# Tuning a minibinder against an L,D-transpeptidase domain

Target, an L,D-transpeptidase catalytic domain-containing protein from Verrucomicrobiales: MRGRPSLVINLGEQMVYLFKGGELAGGSPISSGSEGYDTRPGRYSVIEKDIDHKSSIYGDYEDYQGNVIMQNIDNRKDPRPPDTRFEGAKMYYFMRIYGGVGMHQGYLPGYPASHGCIRLPGHMAEKFYYACPQGTPVQVVP

Starting 64-residue minibinder: MVIIIKITEEELRAIFKNPRKLKEIFEKYKKSLNEYVFIFLEKVDGDYYIVIVTEKQSKDDLNF

The predicted pose of the binder on its target:
Amino acid sequence: MRGRPSLVINLGEQMVYLFKGGELAGGSPISSGSEGYDTRPGRYSVIEKDIDHKSSIYGDYEDYQGNVIMQNIDNRKDPRPPDTRFEGAKMYYFMRIYGGVGMHQGYLPGYPASHGCIRLPGHMAEKFYYACPQGTPVQVVP
Amino acid sequence: MVIIIKITEEELRAIFKNPRKLKEIFEKYKKSLNEYVFIFLEKVDGDYYIVIVTEKQSKDDLNF
Repeated sequence: MRGRPSLVINLGEQMVYLFKGGELAGGSPISSGSEGYDTRPGRYSVIEKDIDHKSSIYGDYEDYQGNVIMQNIDNRKDPRPPDTRFEGAKMYYFMRIYGGVGMHQGYLPGYPASHGCIRLPGHMAEKFYYACPQGTPVQVVP
Repeated sequence: MVIIIKITEEELRAIFKNPRKLKEIFEKYKKSLNEYVFIFLEKVDGDYYIVIVTEKQSKDDLNF
């Protein structure tokens, strides 16, 4: 498949589609933002790439021994317990599309379950990361 | 598991006209909540293939 890559993320279907030169080149299931953390439809592009991204917002609260005390927190909403620290979630093969939202490797339970990011299965996150240079158009539709 | 399906140009054009065909293939091969179907379109020596890969997810995968 030849041509410039572009992505269409369909939130209703929970699928992402890769196009090359306007021809469909592949697809993957996704898990997008859950209710209250909705992924926003719109026209975006890959504005930043980071193979080993670490979130400054989402993660766990851990004690000083490294034990997880609170899991899957949003540090803007979840108060930090005493004697803990924030450990940012690792977001492998991260491609930012807007604000704090991007595409990355994650767990797909079969429904929208993230804090807004687009989760991809491991192999697809890697394939999309190397297929999509910075500037790749990304359209998010309902 | 890996399944490789050789397709015709007509079948490829049908997929291009209706990208939701990939979702139909995904649902057909989905085995459990812990397995996911990846679907690739590959061109090898002028022939077209759908490559279907199933993969179990690790519980340690990121949840964001």

The site includes target strand residues Met15, Tyr17 and Glu23 to Gly27, a helix bearing His123 and Met124, and loops around Tyr58 and Tyr107. The binder meets it with two helices, two strands and a C-terminal tail.

All structures and changes in binding here are predicted, not measured. Each design is compared with the template, the best design so far. Substitutions always refer to the binder.

## Design 1

Q: Is the F26Y, F38G variant worth synthesizing for tighter binding?

A: Probably not; predicted binding looks unchanged, and the template stays. In helix 2, Tyr26 rests on target Pro29 as Phe26 did. In strand 2, Gly38 gives up the ring's packing on target Pro121, His123 and Met124. Binder Tyr36 and Val53 pick up Pro121 and His123, which may compensate.

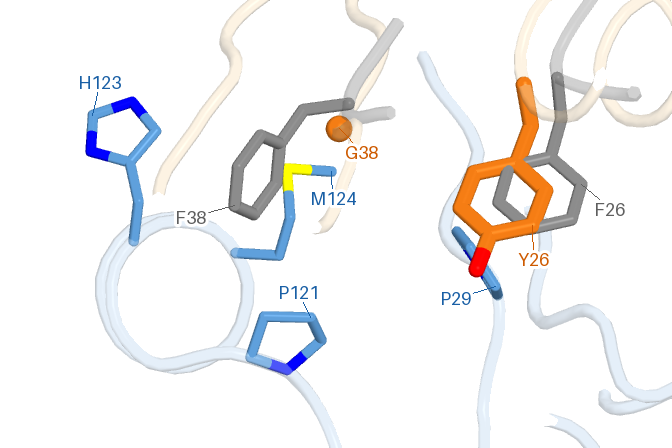
F26Y and F38G near target Pro29, Pro121, His123 and Met124, with old side chains gray, new ones orange and target residues blue. The close-ups each come from a single predicted structure, whose polar contacts are dashed; the text counts only contacts that most of the models share.

## Design 2

Q: How does F38G with F40L look for binding?

A: Promising: predicted binding improves, and this becomes the template. Leu40 keeps the phenylalanine's contacts with target Met124 and Lys127. With the ring at 38 gone, binder Tyr36 reaches target Pro121, and Val53 reaches His123 and Met124. Two smaller side chains may let the sheet settle against the target helix.

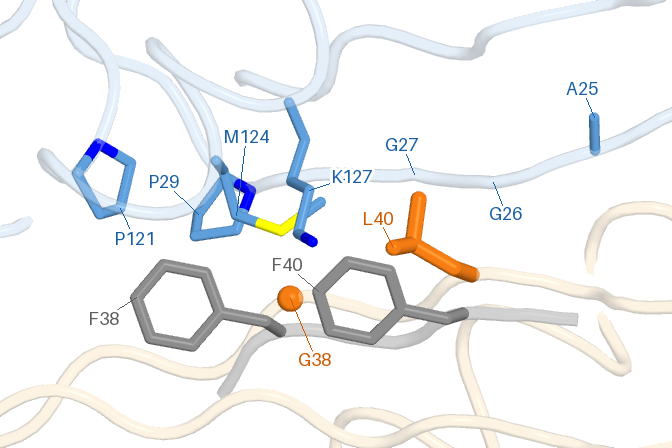
F40L and F38G near target Pro121, Met124 and Lys127.

## Design 3

Q: Weaker or stronger: the binder with L41V and K43Y?

A: Weaker, by prediction. In the template's strand 2, Leu41 packs on target Leu24 and Ala25 and pairs backbones with Ala25, while Lys43 only grazes Met1. The variant has no reliable pose, so lost reach from the shorter valine is only a guess.

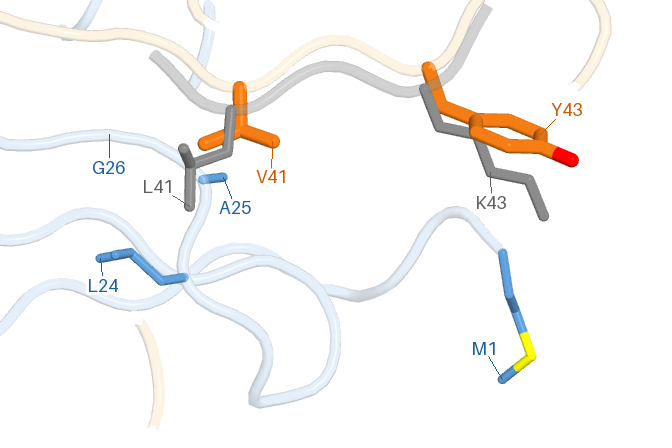
L41V and K43Y near target Met1, Leu24 and Ala25.

## Design 4

Q: Would F26K be worth making?

A: No, it is predicted to bind worse. The template's Phe26 lies against target Met15, and the lysine variant cannot be placed with confidence. A flexible, charged side chain probably suits this nonpolar patch less than a ring does.

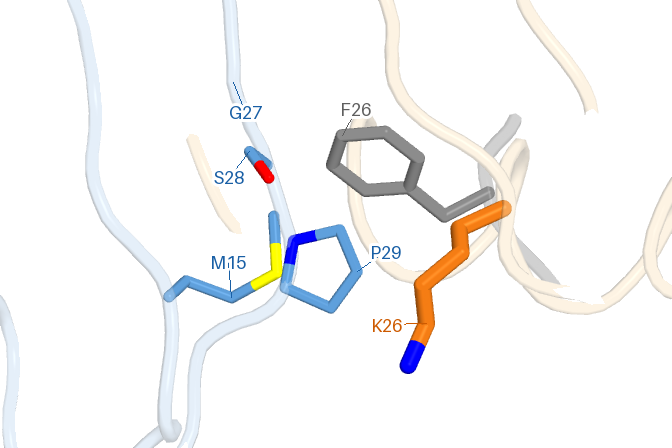
F26K near target Met15 and Pro29.

## Design 5

Q: How do L12D, I39F, E42D and E55L look together?

A: Very poor; predicted binding falls sharply, with no dependable pose. In the template, Leu12 packs on target Met1, Glu42 brushes it, Ile39 pairs backbones with Gly27, and Glu55 hydrogen-bonds to the backbone of Gly122 and His123. Leucine cannot make those side-chain bonds, but any of the four substitutions could contribute.

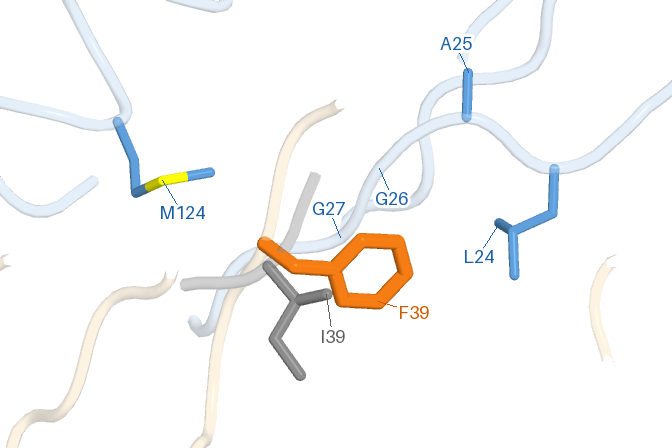
I39F near target Ala25, Gly26 and Gly27.

## Design 6

Q: Weaker or stronger with F16Q and N63Q?

A: Stronger in the model, so this is the new template. In helix 1, Phe16 packed on target Glu23 and Leu24; Gln16 keeps the Leu24 contact and hydrogen-bonds to its backbone. Binder Arg13 gains a salt bridge to Glu23, suggesting that this edge welcomes polar partners. In the tail, Gln63 stays on target Tyr107 and adds a backbone hydrogen bond to Arg119. Either substitution may be responsible.

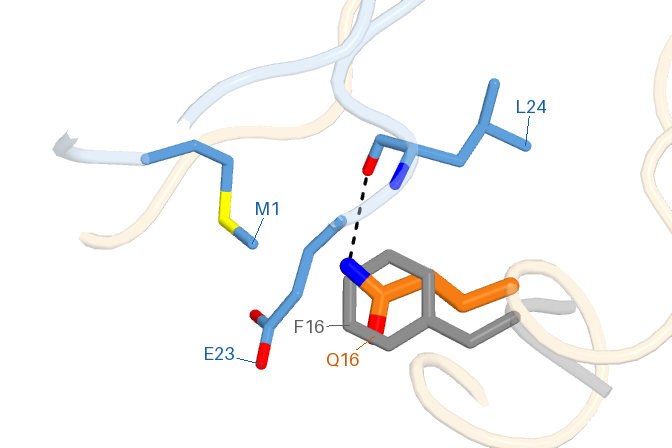
F16Q near target Glu23 and Leu24.

## Design 7

Q: Is the E55N, S58I variant worth synthesizing?

A: Probably not; computed binding is about the same. In strand 3, Asn55 retains the glutamate's packing and its bond to the backbone of target His123, but loses the bonds to Gly122 and the His123 side chain. A shorter polar residue seems adequate. Ile58, like the serine, only skims target Tyr107.

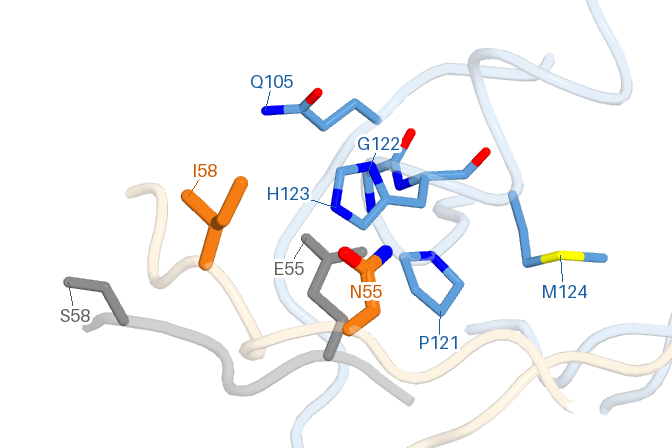
E55N and S58I, with target Pro121, Gly122 and His123.

## Design 8

Q: How does R13Y with F64Y look?

A: Unremarkable, with predicted binding unchanged and the template kept. Tyr13 forfeits the salt bridge to target Glu23. At the tail's tip, Tyr64 stays on target Tyr58 and Ala89 but trades Gly59 and Asn72 for Met91 and His115. The substitutions may offset each other, or both may matter little.

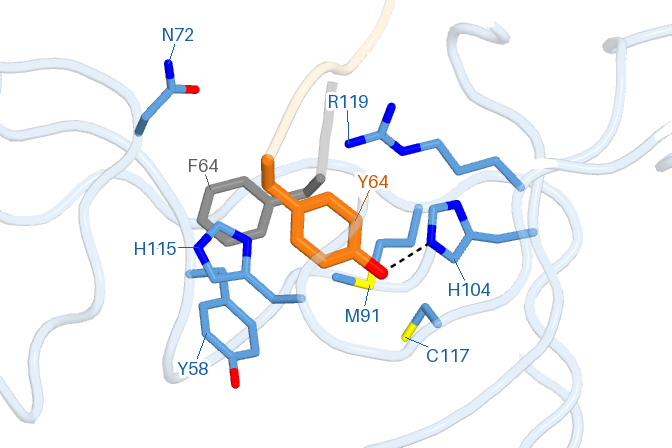
F64Y near target Tyr58, Asn72, Met91 and His115.

## Design 9

Q: Weaker or stronger with L22A and E42Q?

A: Predicted to be weaker. Leu22, in helix 2, covers target Tyr17, Leu24 and Gly26, whereas alanine makes no lasting contact. Position 42 hardly reaches target Met1 either way, so lost hydrophobic packing is the likelier cause.

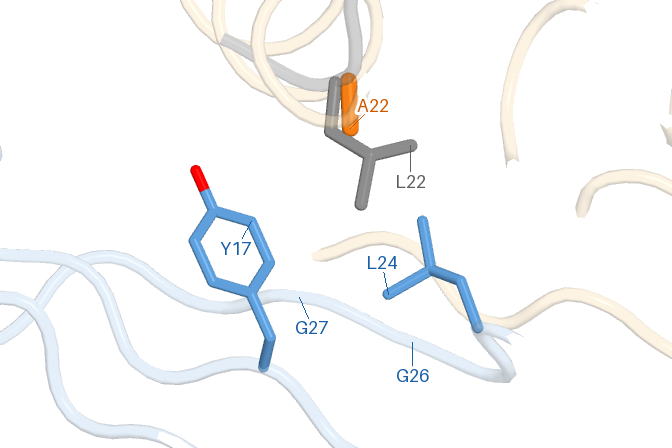
L22A near target Tyr17, Leu24 and Gly26.

## Design 10

Q: Does the L62S, F64Y variant merit synthesis?

A: Yes, likely: predicted binding is tighter, and it becomes the template. Ser62 sheds the leucine's packing on target Ala89, Met91 and His104 but keeps its backbone bond to Tyr107. Tyr64 loses the backbone bond to target Arg119 and gains hydrogen bonds to Asp60 and the backbone of Gly59 and Asn72. Design 8's Tyr64 lacked these, so the smaller residue at 62 may let the ring position its hydroxyl.

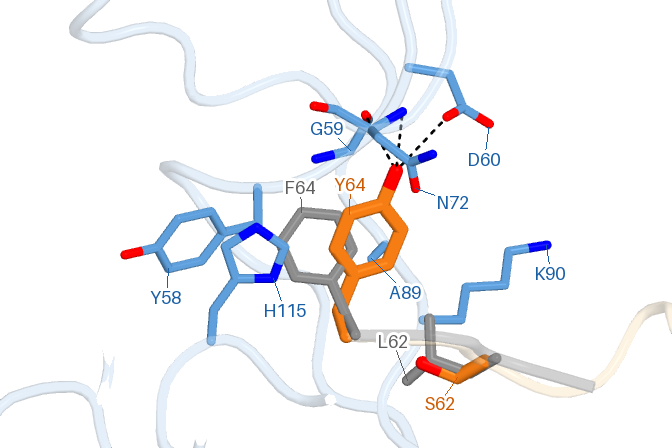
L62S and F64Y near target Gly59, Asp60, Asn72 and Ala89.

## Design 11

Q: How does G38A with D61E look?

A: Very poor; modelled binding deteriorates greatly. In the tail, Glu61 keeps the aspartate's hydrogen bond to target Gln105 and its packing on Tyr107, but leaves Gly106. Ala38 presses on target Ser28 and Met124, while binder Val53 and Glu55 lose some contacts around the target helix. The methyl may disturb the closer fit, though the starting design accommodates phenylalanine here.

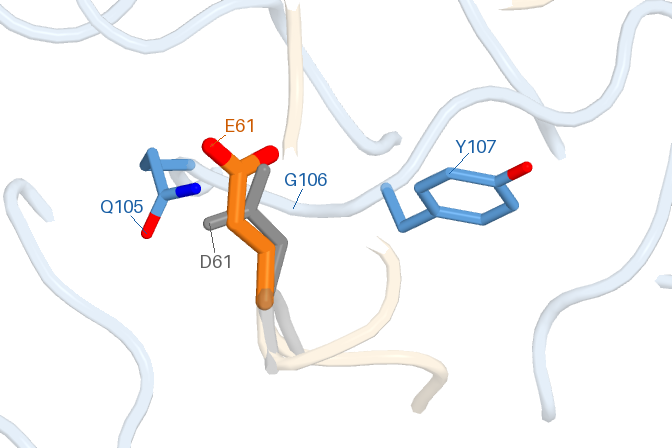
D61E near target Gln105, Gly106 and Tyr107.

## Design 12

Q: Weaker or stronger with K43T and D61N?

A: Neither, by prediction, so the template stands. Thr43 is as marginal to target Met1 as the lysine. Asn61 still packs on target Gly106 and Tyr107 without the bond to Gln105, suggesting that this bond and the negative charge are dispensable.

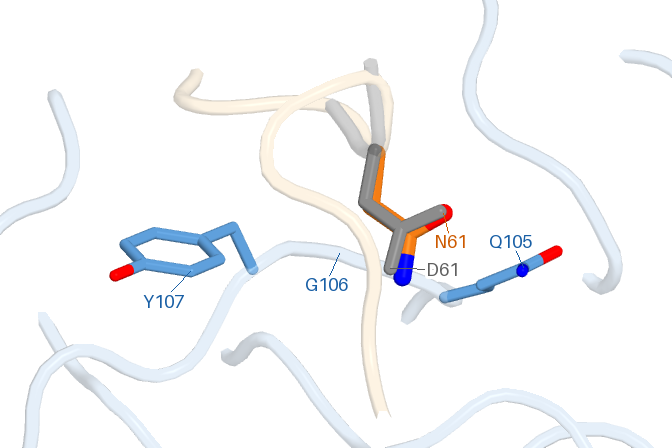
D61N near target Gln105, Gly106 and Tyr107.

## Design 13

Q: Is F26Y alone worth synthesizing?

A: Yes, likely; it is expected to bind better and becomes the template. Tyr26 keeps a ring against target Met15 and Pro29, dropping the phenylalanine's Gly27 contact. No new hydrogen bond appears, and the contacts do not explain the gain.

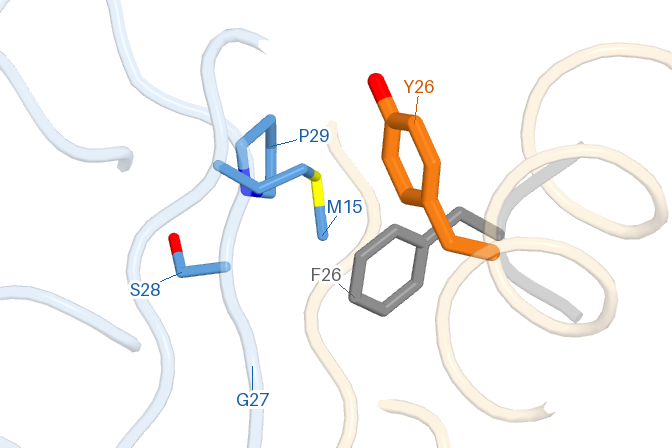
F26Y near target Met15, Gly27 and Pro29.

## Design 14

Q: How does I39Y look for binding?

A: Very poor, with a large predicted loss. Tyr39 preserves the backbone pairing with target Gly27 and adds packing on Gly26 and Gly27, but binder Leu22 loses Tyr17, Leu24 and Gly26. The bulky ring apparently displaces a more useful neighbor.

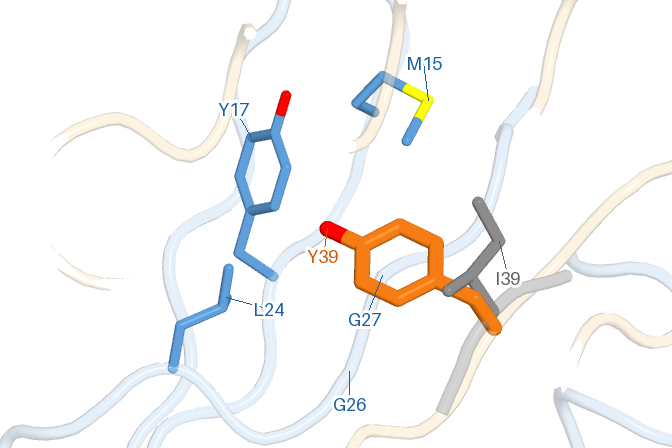
I39Y near target Tyr17, Leu24, Gly26 and Gly27.

## Design 15

Q: Weaker or stronger with Q16L and Q57L?

A: Much weaker in the model. Leu16 packs on target Glu23 and Leu24 but cannot make the glutamine's hydrogen bond to the Leu24 backbone. Loop residue 57 goes from faint contact with target Tyr107 and Leu108 to nothing steady. Lost polarity at 16 is a plausible but unisolated cause.

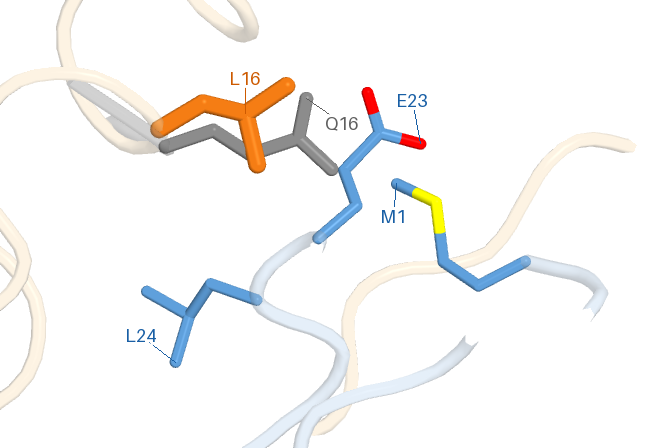
Q16L near target Glu23 and Leu24.

## Design 16

Q: Is the K6E, L12F, A14S, D61E variant worth making?

A: Yes, likely: predicted binding improves, and all four enter the template. Positions 6 and 14 have no steady target contact before or after, and Phe12 packs on target Met1 as leucine did. Glu61 stays on target Gly106 and Tyr107 but loses the Gln105 bond. Binder Gln16 switches its hydrogen bond to target Glu23, and Lys59 gains Tyr107. No single substitution earns the credit, but tolerance of Glu61 here points toward Ala38 as design 11's problem.

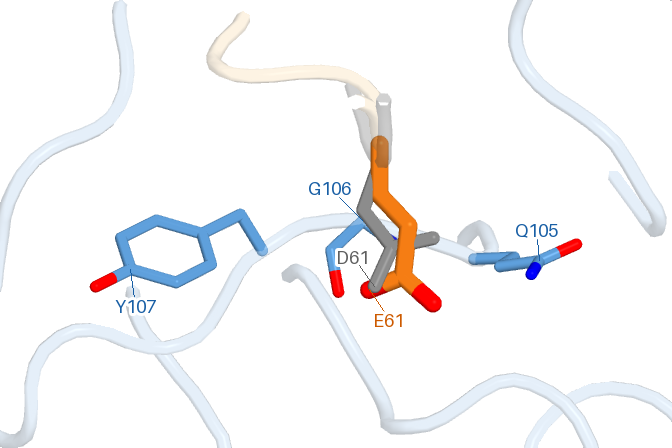
D61E beside target Gln105, Gly106 and Tyr107.

## Design 17

Q: How do L22N, E42R, T54S and E55H look together?

A: Very poor; predicted binding drops steeply, and the pose is uncertain. The template's Glu42 and Thr54 only graze target Met1 and His123. Likelier causes are a polar asparagine replacing Leu22 over target Tyr17 and Leu24, and histidine replacing Glu55, which bonds to the backbone of target Gly122 and His123.

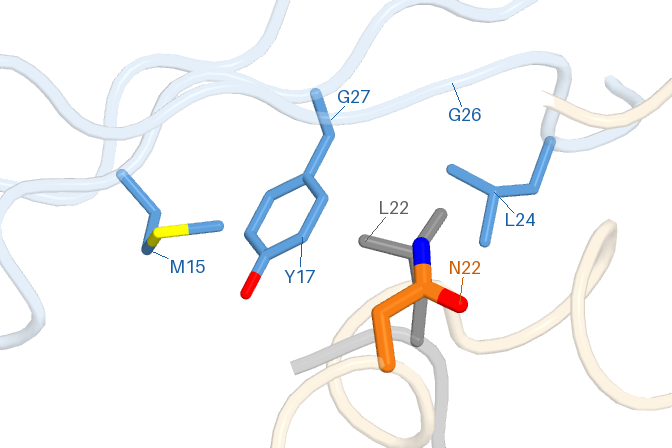
L22N, laid onto the template's pose, near target Tyr17, Leu24 and Gly26.

## The final design

Design 16 is the best overall, with a confidently modelled interface and far better predicted binding than the start. It carries K6E, L12F, A14S, F16Q, F26Y, F38G, F40L, D61E, L62S, N63Q and F64Y.

Final sequence: MVIIIEITEEEFRSIQKNPRKLKEIYEKYKKSLNEYVGILLEKVDGDYYIVIVTEKQSKDESQY

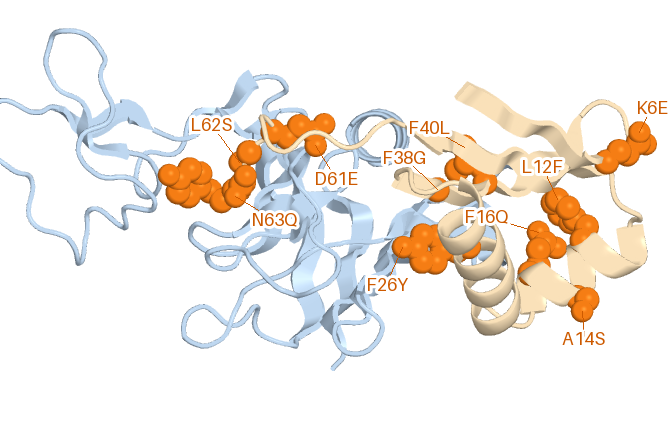
The final complex, with the target pale blue, the binder pale orange and side chains that differ from the start as orange spheres.

## What this target wants

The predictions favor a binder strand paired with target Ala25 and Gly27 through Leu41 and Ile39, with compact Gly38 and Leu40 facing the target helix. Beside it, they favor hydrophobic Leu22 over target Tyr17 and Leu24, and an aromatic residue at 26, preferably tyrosine, on Met15 and Pro29.

Polar side chains suit the edges: binder Gln16 near target Glu23, and glutamate or asparagine at 55 against the His123 backbone. In the tail, the predictions favor small Ser62 together with Tyr64, which hydrogen-bonds around target Asp60.

They disfavor a ring at binder position 39 and lysine at 26. Less certainly, because other substitutions accompany them, they argue against shrinking Leu22 or Leu41, a polar residue at 22, alanine at 38, leucine at 16, and leucine or histidine at 55.